Side-chain replacements in an antibody Fv against a Sphingomonas toxin

The starting design is an antibody Fv that sits across helices, strands and loops of its target, a RelE/ParE family toxin from a type II toxin-antitoxin system of an unclassified Sphingomonas. All structures and binding effects here are computed predictions, and none is a laboratory measurement.

The target, possibly a single domain of the toxin: MVRVELSNEAFVDLDEIASYSIAMFGVDVADAYVSELHKAFALLSEFPELGVLVAELKRRPRCLPCGRHRIFYRYEDDIVLVIRVLHHAMDPRQWLD

The starting design: VH: QVQLVQSGAEVKKPGSSVKVSCKASGYNFLLNNMHWVRQAPGQGLEWMGWILPLLDWTQYNEKFKGRVTITADKSTSTAYMELSSLRSEDTAVYYCAREEDSLDYWGQGTTVTVSS VL: DIQMTQSPSSLSASVGDRVTITCKASQNVGNSLAWYQQKPGKAPKSLISSASTLQSGVPSRFSGSGSGTDFTLTISSLQPEDFATYFCQQLYVIYPTFGQGTKVEIK

Numbering runs sequentially along each chain. Binder residues are marked heavy or light, and unmarked residues belong to the target.

In CDR-H2, heavy L52 rests on C66, heavy L54 on L43, L50 and L64, and heavy L55 on K39 and L43, while heavy W57 covers Y33, E36, C66 and G67. In CDR-H3, heavy E99 and heavy D101 form salt bridges with R68 and R70, respectively. In CDR-L3, light L91 makes backbone hydrogen bonds to R68 and H88, and light Y92 makes one to H87, which it also lies against. Light V93 and light Y95 meet F25, and light I94 meets Y33. This design is the first running best.

The first variant combines N to L at heavy position 33, T to I at light 53 and I to L at light 94, which renders the binder far less potent in the prediction. Heavy N33 grazes G67 and R68, light T53 has no lasting contact, and light I94 leans on Y33. The variant has no reliable pose, so these conservative-looking replacements cannot be told apart.

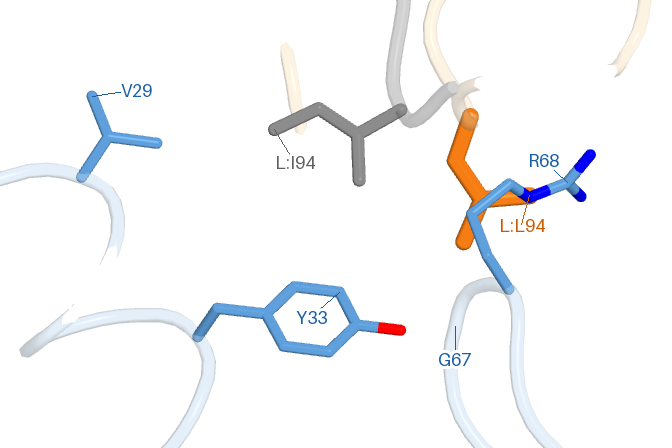
I to L at light 94, laid onto the earlier pose near V29, Y33, G67 and R68, with the old side chain gray, the new one orange and target residues blue. The close-ups each come from a single predicted structure, whose polar contacts are dashed; the discussion ignores those that don't recur across predictions.

Next come L to Y at heavy 31, L to V at heavy 55, N to S at light 31 and Y to L at light 92. Together they are predicted to hurt binding badly. No dependable pose emerges. Valine may fall short of K39 and L43, and leucine lacks the ring that lies against H87. Heavy L31 and light N31 have only glancing contacts to lose.

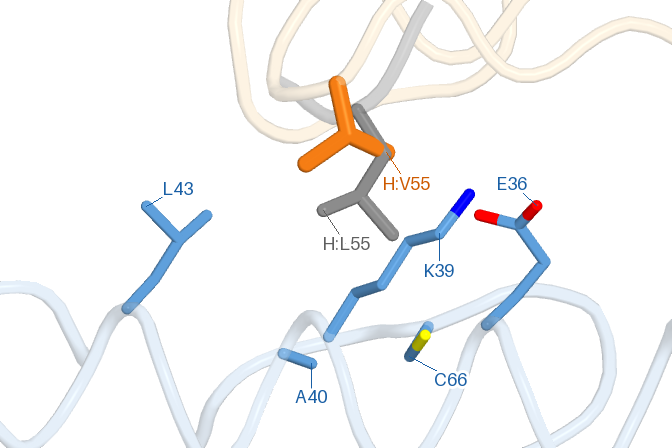
L to V at heavy 55, laid onto the earlier pose near E36, K39, A40, L43 and C66.

With N to L at heavy 33 alone, the modelled complex binds far less tightly than the running best. Its pose is again uncertain. This CDR-H1 replacement is therefore enough to upset the starting design. Losing a polar amide beside G67 and R68 could matter in this setting, but such faint contacts do not explain so large an effect.

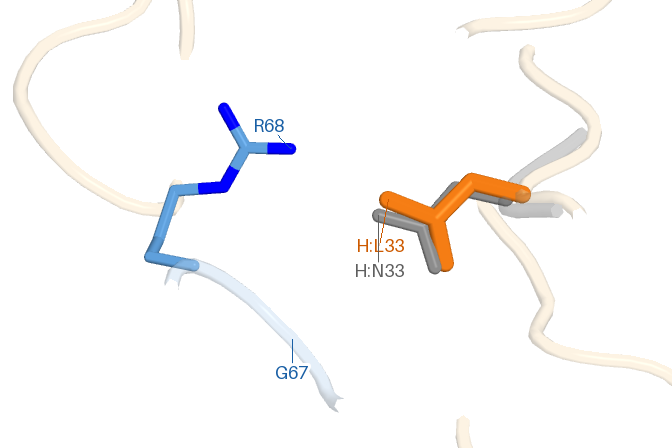
N to L at heavy 33, laid onto the earlier pose beside G67 and R68.

The next variant carries V to S at light 93, I to L at light 94 and Y to F at light 95, and predicted engagement of the target intensifies. Light S93 leaves F25 and just brushes R68. Light L94 now spans both F25 and Y33, and light F95 stays on F25. Heavy W50 gains G67 and heavy L55 gains A40, although heavy D101 loses its salt bridge to R70. A better hydrophobic fit around the aromatic rings is plausible, but the credit belongs to the group. All three replacements enter the running best.

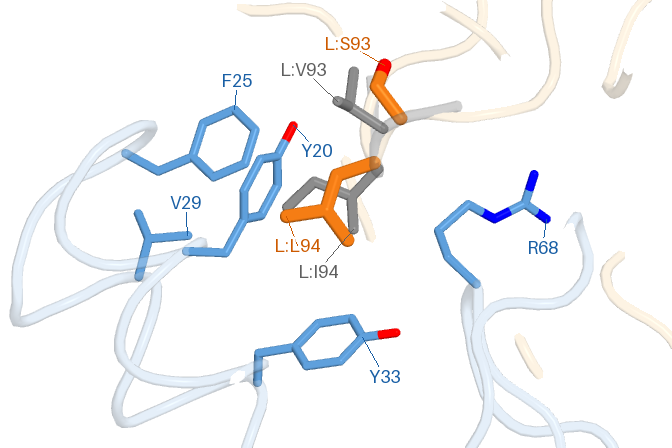
I to L at light 94 and V to S at light 93, with Y20, F25, V29, Y33 and R68.

A variant with L to E at heavy 54, Y to N at light 92 and L to Y at light 94 is predicted to associate far less readily. Heavy E54 keeps L64 but gives up L43 and L50, and a carboxylate probably suits this leucine patch poorly. Light N92 adds a hydrogen bond to Y20 but holds H87 only through a backbone bond. Light Y94 adds a hydrogen bond to S21 and reaches V29 and R68. These additions do not rescue the combination.

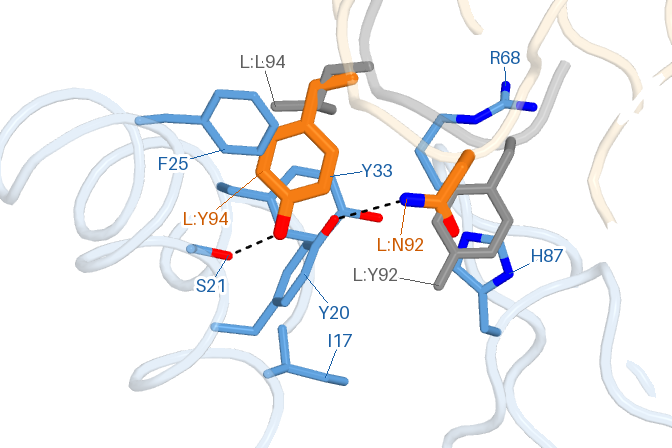
L to Y at light 94 and Y to N at light 92, with I17, Y20, S21, F25, Y33, R68 and H87.

Replacing S with I at light 32 lowers the binder's predicted potency. The serine, in CDR-L1, skims H87, H88 and A89, whereas isoleucine presses against H88 and A89. More contact need not mean a better fit: a branched, nonpolar side chain may crowd this partly polar edge.

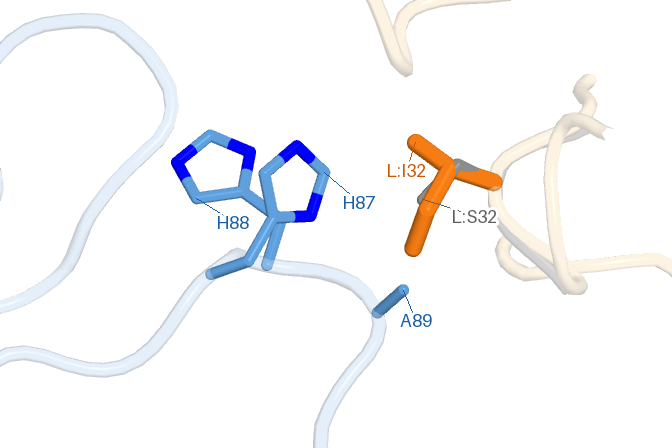
S to I at light 32, beside H87, H88 and A89.

The combination of L to W at heavy 55, W to M at heavy 57 and E to S at heavy 99 severely hurts computed binding. The variant cannot be placed with confidence. It adds bulk against the helix bearing E36 to L43, removes the broad ring over Y33, C66 and G67, and deletes the charge paired with R68. Any of these could be responsible.

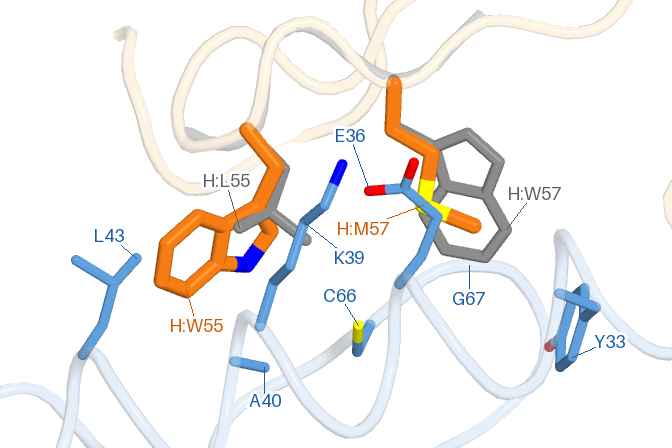
L to W at heavy 55 and W to M at heavy 57, laid onto the earlier pose near Y33, E36, K39, A40, L43, C66 and G67.

With L to I at heavy 55, W to K at heavy 57, L to K at light 91 and Y to S at light 92, the complex is expected to be much weaker than the running best. Its arrangement is unresolved. The aromatic rings over Y33 and H87 are both gone, and light K91 would bring positive charge near R68, which may repel it.

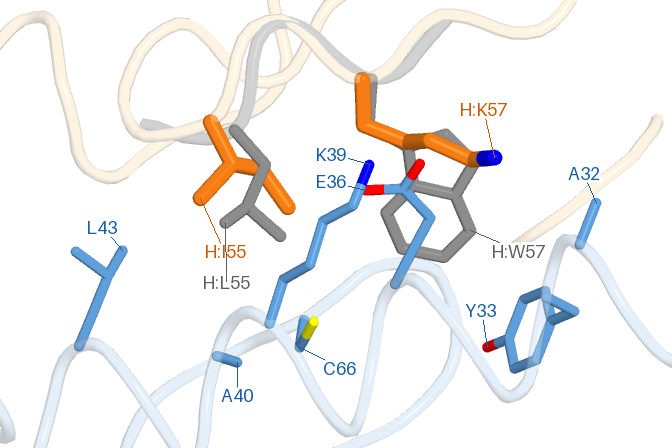
L to I at heavy 55 and W to K at heavy 57, laid onto the earlier pose near A32, Y33, E36, K39, A40, L43 and C66.

For L to N at heavy 31, Y to L at light 92 and L to K at light 94, predicted engagement wanes sharply. There is no trustworthy pose to inspect. In the running best, heavy L31 rests on L50 and light L94 on F25 and Y33, so making both polar probably sacrifices hydrophobic contact. The ring against H87 is lost too.

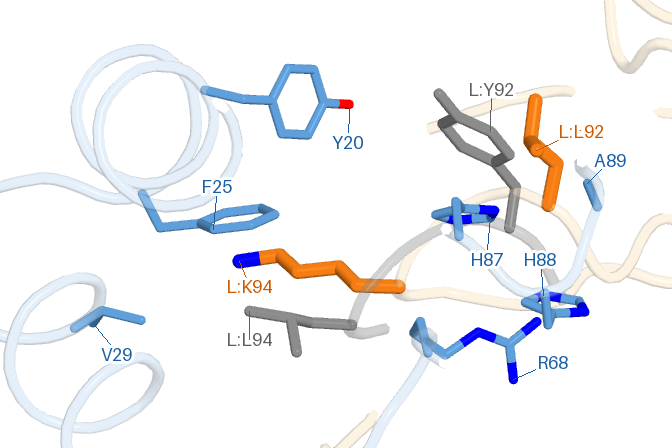
L to K at light 94 and Y to L at light 92, with Y20, F25, V29, R68, H87, H88 and A89.

The variant with L to F at heavy 31, E to W at heavy 99 and S to E at light 93 associates much less readily in the model. It settles into no clear pose. Tryptophan cannot preserve the salt bridge to R68, a likely cost, although larger side chains beside L50 and at light 93 may also contribute.

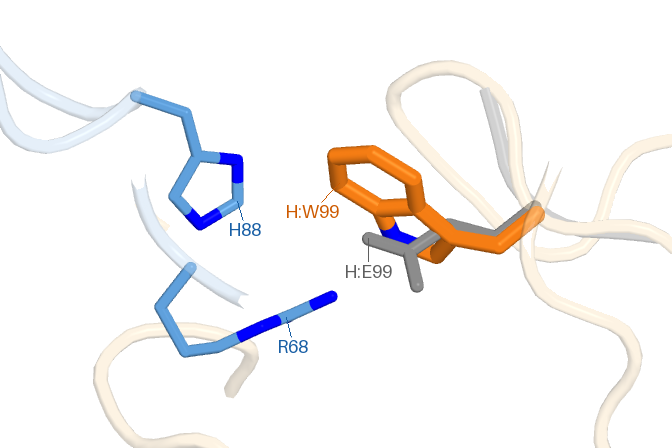
E to W at heavy 99, laid onto the earlier pose near R68 and H88.

On its own, P to D at light 96 makes the binder more potent in the prediction. The proline only grazes R68, while the aspartate forms a salt bridge with it, and light S93 gains a backbone hydrogen bond to the same arginine. A guanidinium group can serve several partners, so R68 apparently benefits from another acid alongside heavy E99. Light D96 joins the running best.

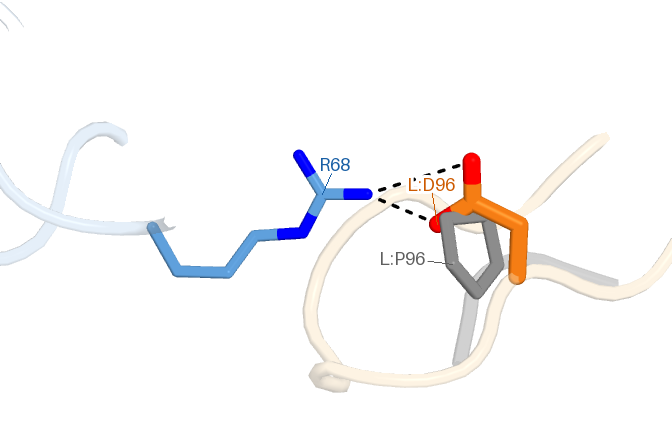
P to D at light 96, beside R68.

Together, L to F at heavy 54, N to D at light 31, S to V at light 32 and Y to E at light 92 hurt predicted binding. Heavy F54 extends from L43 and L50 to A40 and L64, and light D31 remains marginal at A89. Light V32 presses on H87 through A89, echoing the earlier isoleucine. Light E92 hydrogen-bonds to Y20 and H87 but no longer lies against the histidine. Crowding or the missing ring could outweigh the gains.

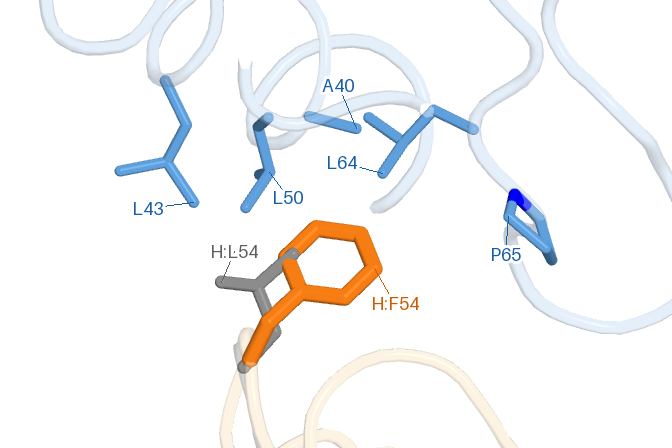
L to F at heavy 54, with A40, L43, L50, L64 and P65.

After E to D at heavy 99, the modelled complex binds less tightly than the running best. Both acids form a salt bridge with R68, so the contacts do not explain the difference. Glutamate's extra methylene may allow a more comfortable geometry.

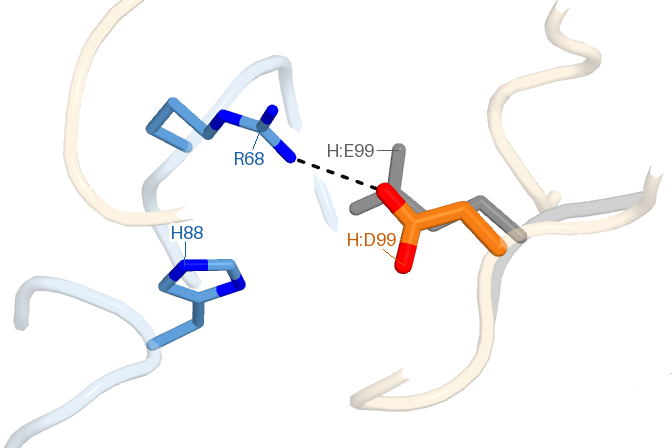
E to D at heavy 99, with R68 and H88.

With N to D at heavy 33, N to L at light 31 and L to H at light 91, computed engagement falls steeply. Heavy D33 trades a hydrogen bond to the G67 backbone for a salt bridge with R68. Light L31 drifts from A89, light H91 keeps its backbone bonds and leans on H88, and heavy L31 loses L50. R68 may already have enough acidic partners, though no replacement is isolated here.

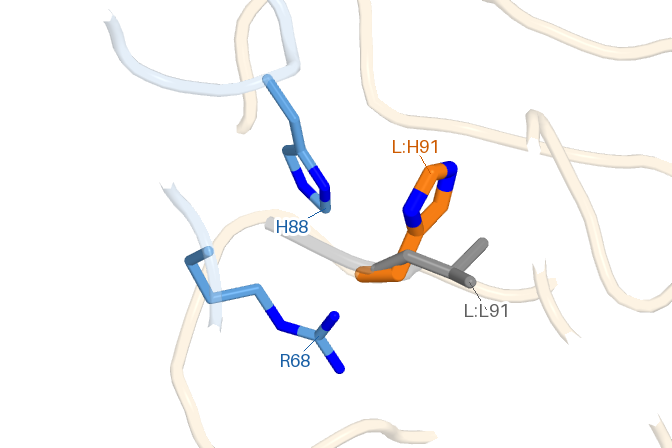
L to H at light 91, with R68 and H88.

A variant combining L to I at heavy 30, N to L at heavy 33, G to S at light 30 and T to I at light 53 is predicted to associate more readily. Neither new isoleucine has a steady contact, light S30 brushes A89, and heavy L33 gives up the bond to G67, only skimming it and R68. These contacts do not account for the gain. The same heavy L33 is very costly in the starting design, so its effect seems to depend on the remodelled CDR-L3 or the accompanying replacements. All four enter the running best.

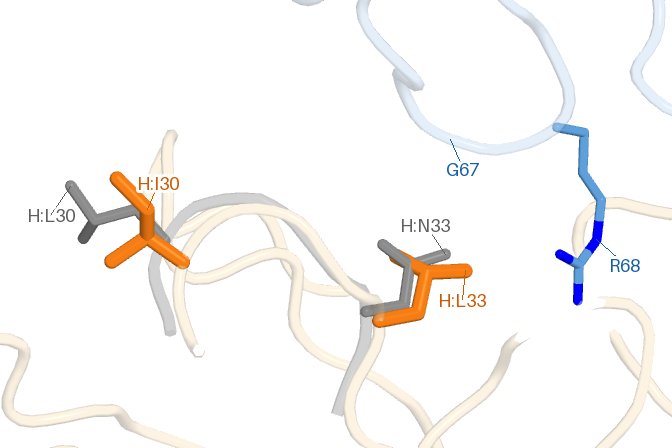
N to L at heavy 33 and L to I at heavy 30, with G67 and R68.

Combining E to D at heavy 99 with Y to H at light 92, S to I at light 93 and F to S at light 95 leaves the binder far less potent, as modelled. Heavy D99 still pairs with R68, and light H92 bonds to Y20 and H87 but leaves A89. Light I93 exchanges its backbone bond to R68 for contact with Y20, F25 and Y33. Light S95 loses F25 altogether, which plausibly compounds the cost of the shorter acid.

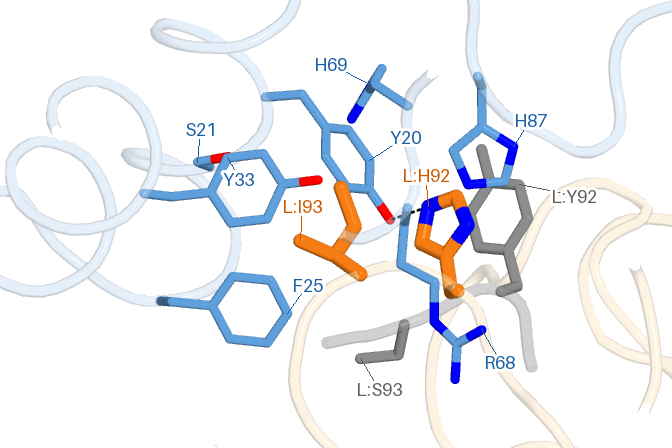
Y to H at light 92 and S to I at light 93, with Y20, S21, F25, Y33, R68, H69 and H87.

The set of L to I at heavy 31, L to I at heavy 55, S to T at light 32 and S to A at light 93 is predicted to hurt binding. Heavy I31 shifts from L50 to L64, heavy I55 loses A40, light T32 settles against A89, and light A93 lacks the backbone bond to R68. Branching close to the backbone may fit these surfaces less well.

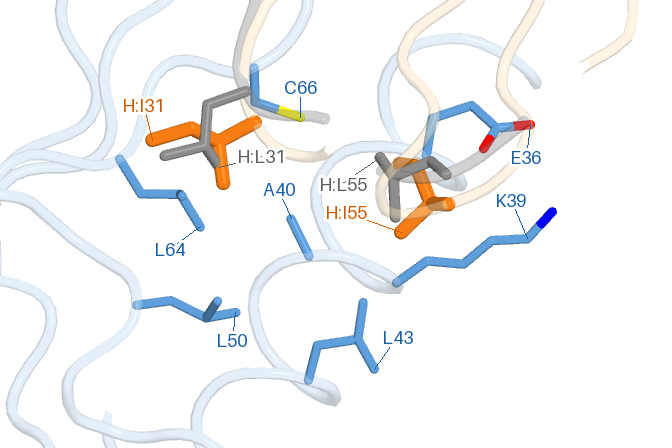
L to I at heavy 55 and heavy 31, with E36, K39, A40, L43, L50, L64 and C66.

With S to L at light 93, the predicted complex is weaker than the running best. Leucine keeps the backbone bond to R68 and adds S21, F25 and Y33. Light I2 and light Y92 reach M24, and light S32 bonds to H88, but light L94 loses F25 and heavy L55 loses A40. The larger side chain appears to compete with its neighbor for F25.

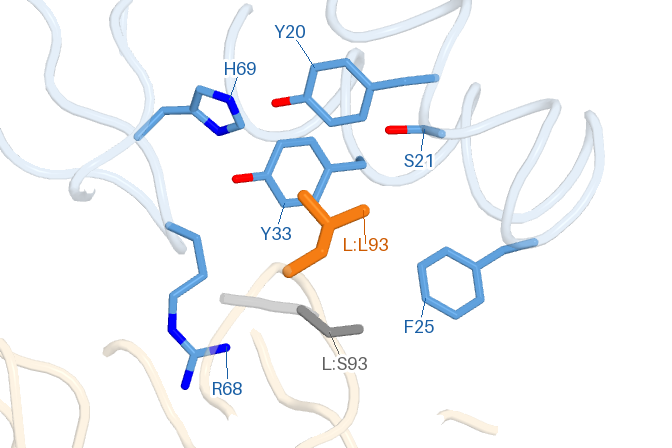
S to L at light 93, with Y20, S21, F25, Y33, R68 and H69.

The overall best design carries heavy I30 and L33 with light S30, I53, S93, L94, F95 and D96. It is predicted to bind far better than the start, with a confidently modelled interface that includes the salt bridge from heavy D101 to R70.

Its sequence: VH: QVQLVQSGAEVKKPGSSVKVSCKASGYNFILNLMHWVRQAPGQGLEWMGWILPLLDWTQYNEKFKGRVTITADKSTSTAYMELSSLRSEDTAVYYCAREEDSLDYWGQGTTVTVSS VL: DIQMTQSPSSLSASVGDRVTITCKASQNVSNSLAWYQQKPGKAPKSLISSASILQSGVPSRFSGSGSGTDFTLTISSLQPEDFATYFCQQLYSLFDTFGQGTKVEIK

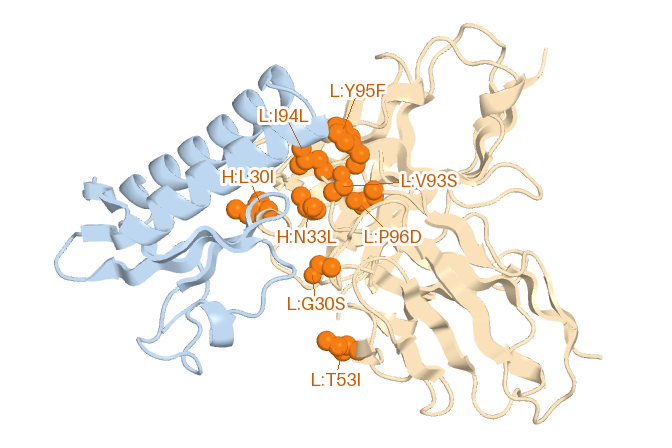
The whole final complex, with the target pale blue, the binder pale orange and side chains that differ from the start as orange spheres.

Against this target, the predictions favor hydrophobic side chains on either side of a well-paired R68. On the heavy side, the best design uses leucines at 31, 52, 54 and 55 to cover L43, L50, L64, C66 and the neighboring helix, with tryptophans at 50 over G67 and at 57 over Y33, E36, C66 and G67. On the light side, it uses leucine at 94 and phenylalanine at 95 for the F25 and Y33 patch, tyrosine at 92 against H87, and leucine at 91 with backbone bonds to R68 and H88. Much of this support comes from grouped replacements, and heavy 50, 52 and 101 are never varied.

Single replacements give the clearest guidance, favoring glutamate at heavy 99 and aspartate at light 96 for R68, and serine over a bulky aliphatic residue at light 32 and 93. The predictions argue against charges on the hydrophobic patches, against losing the aromatic rings, and against adding bulk merely to gain contact. Heavy 33 shows that a replacement has to be judged in the design that carries it.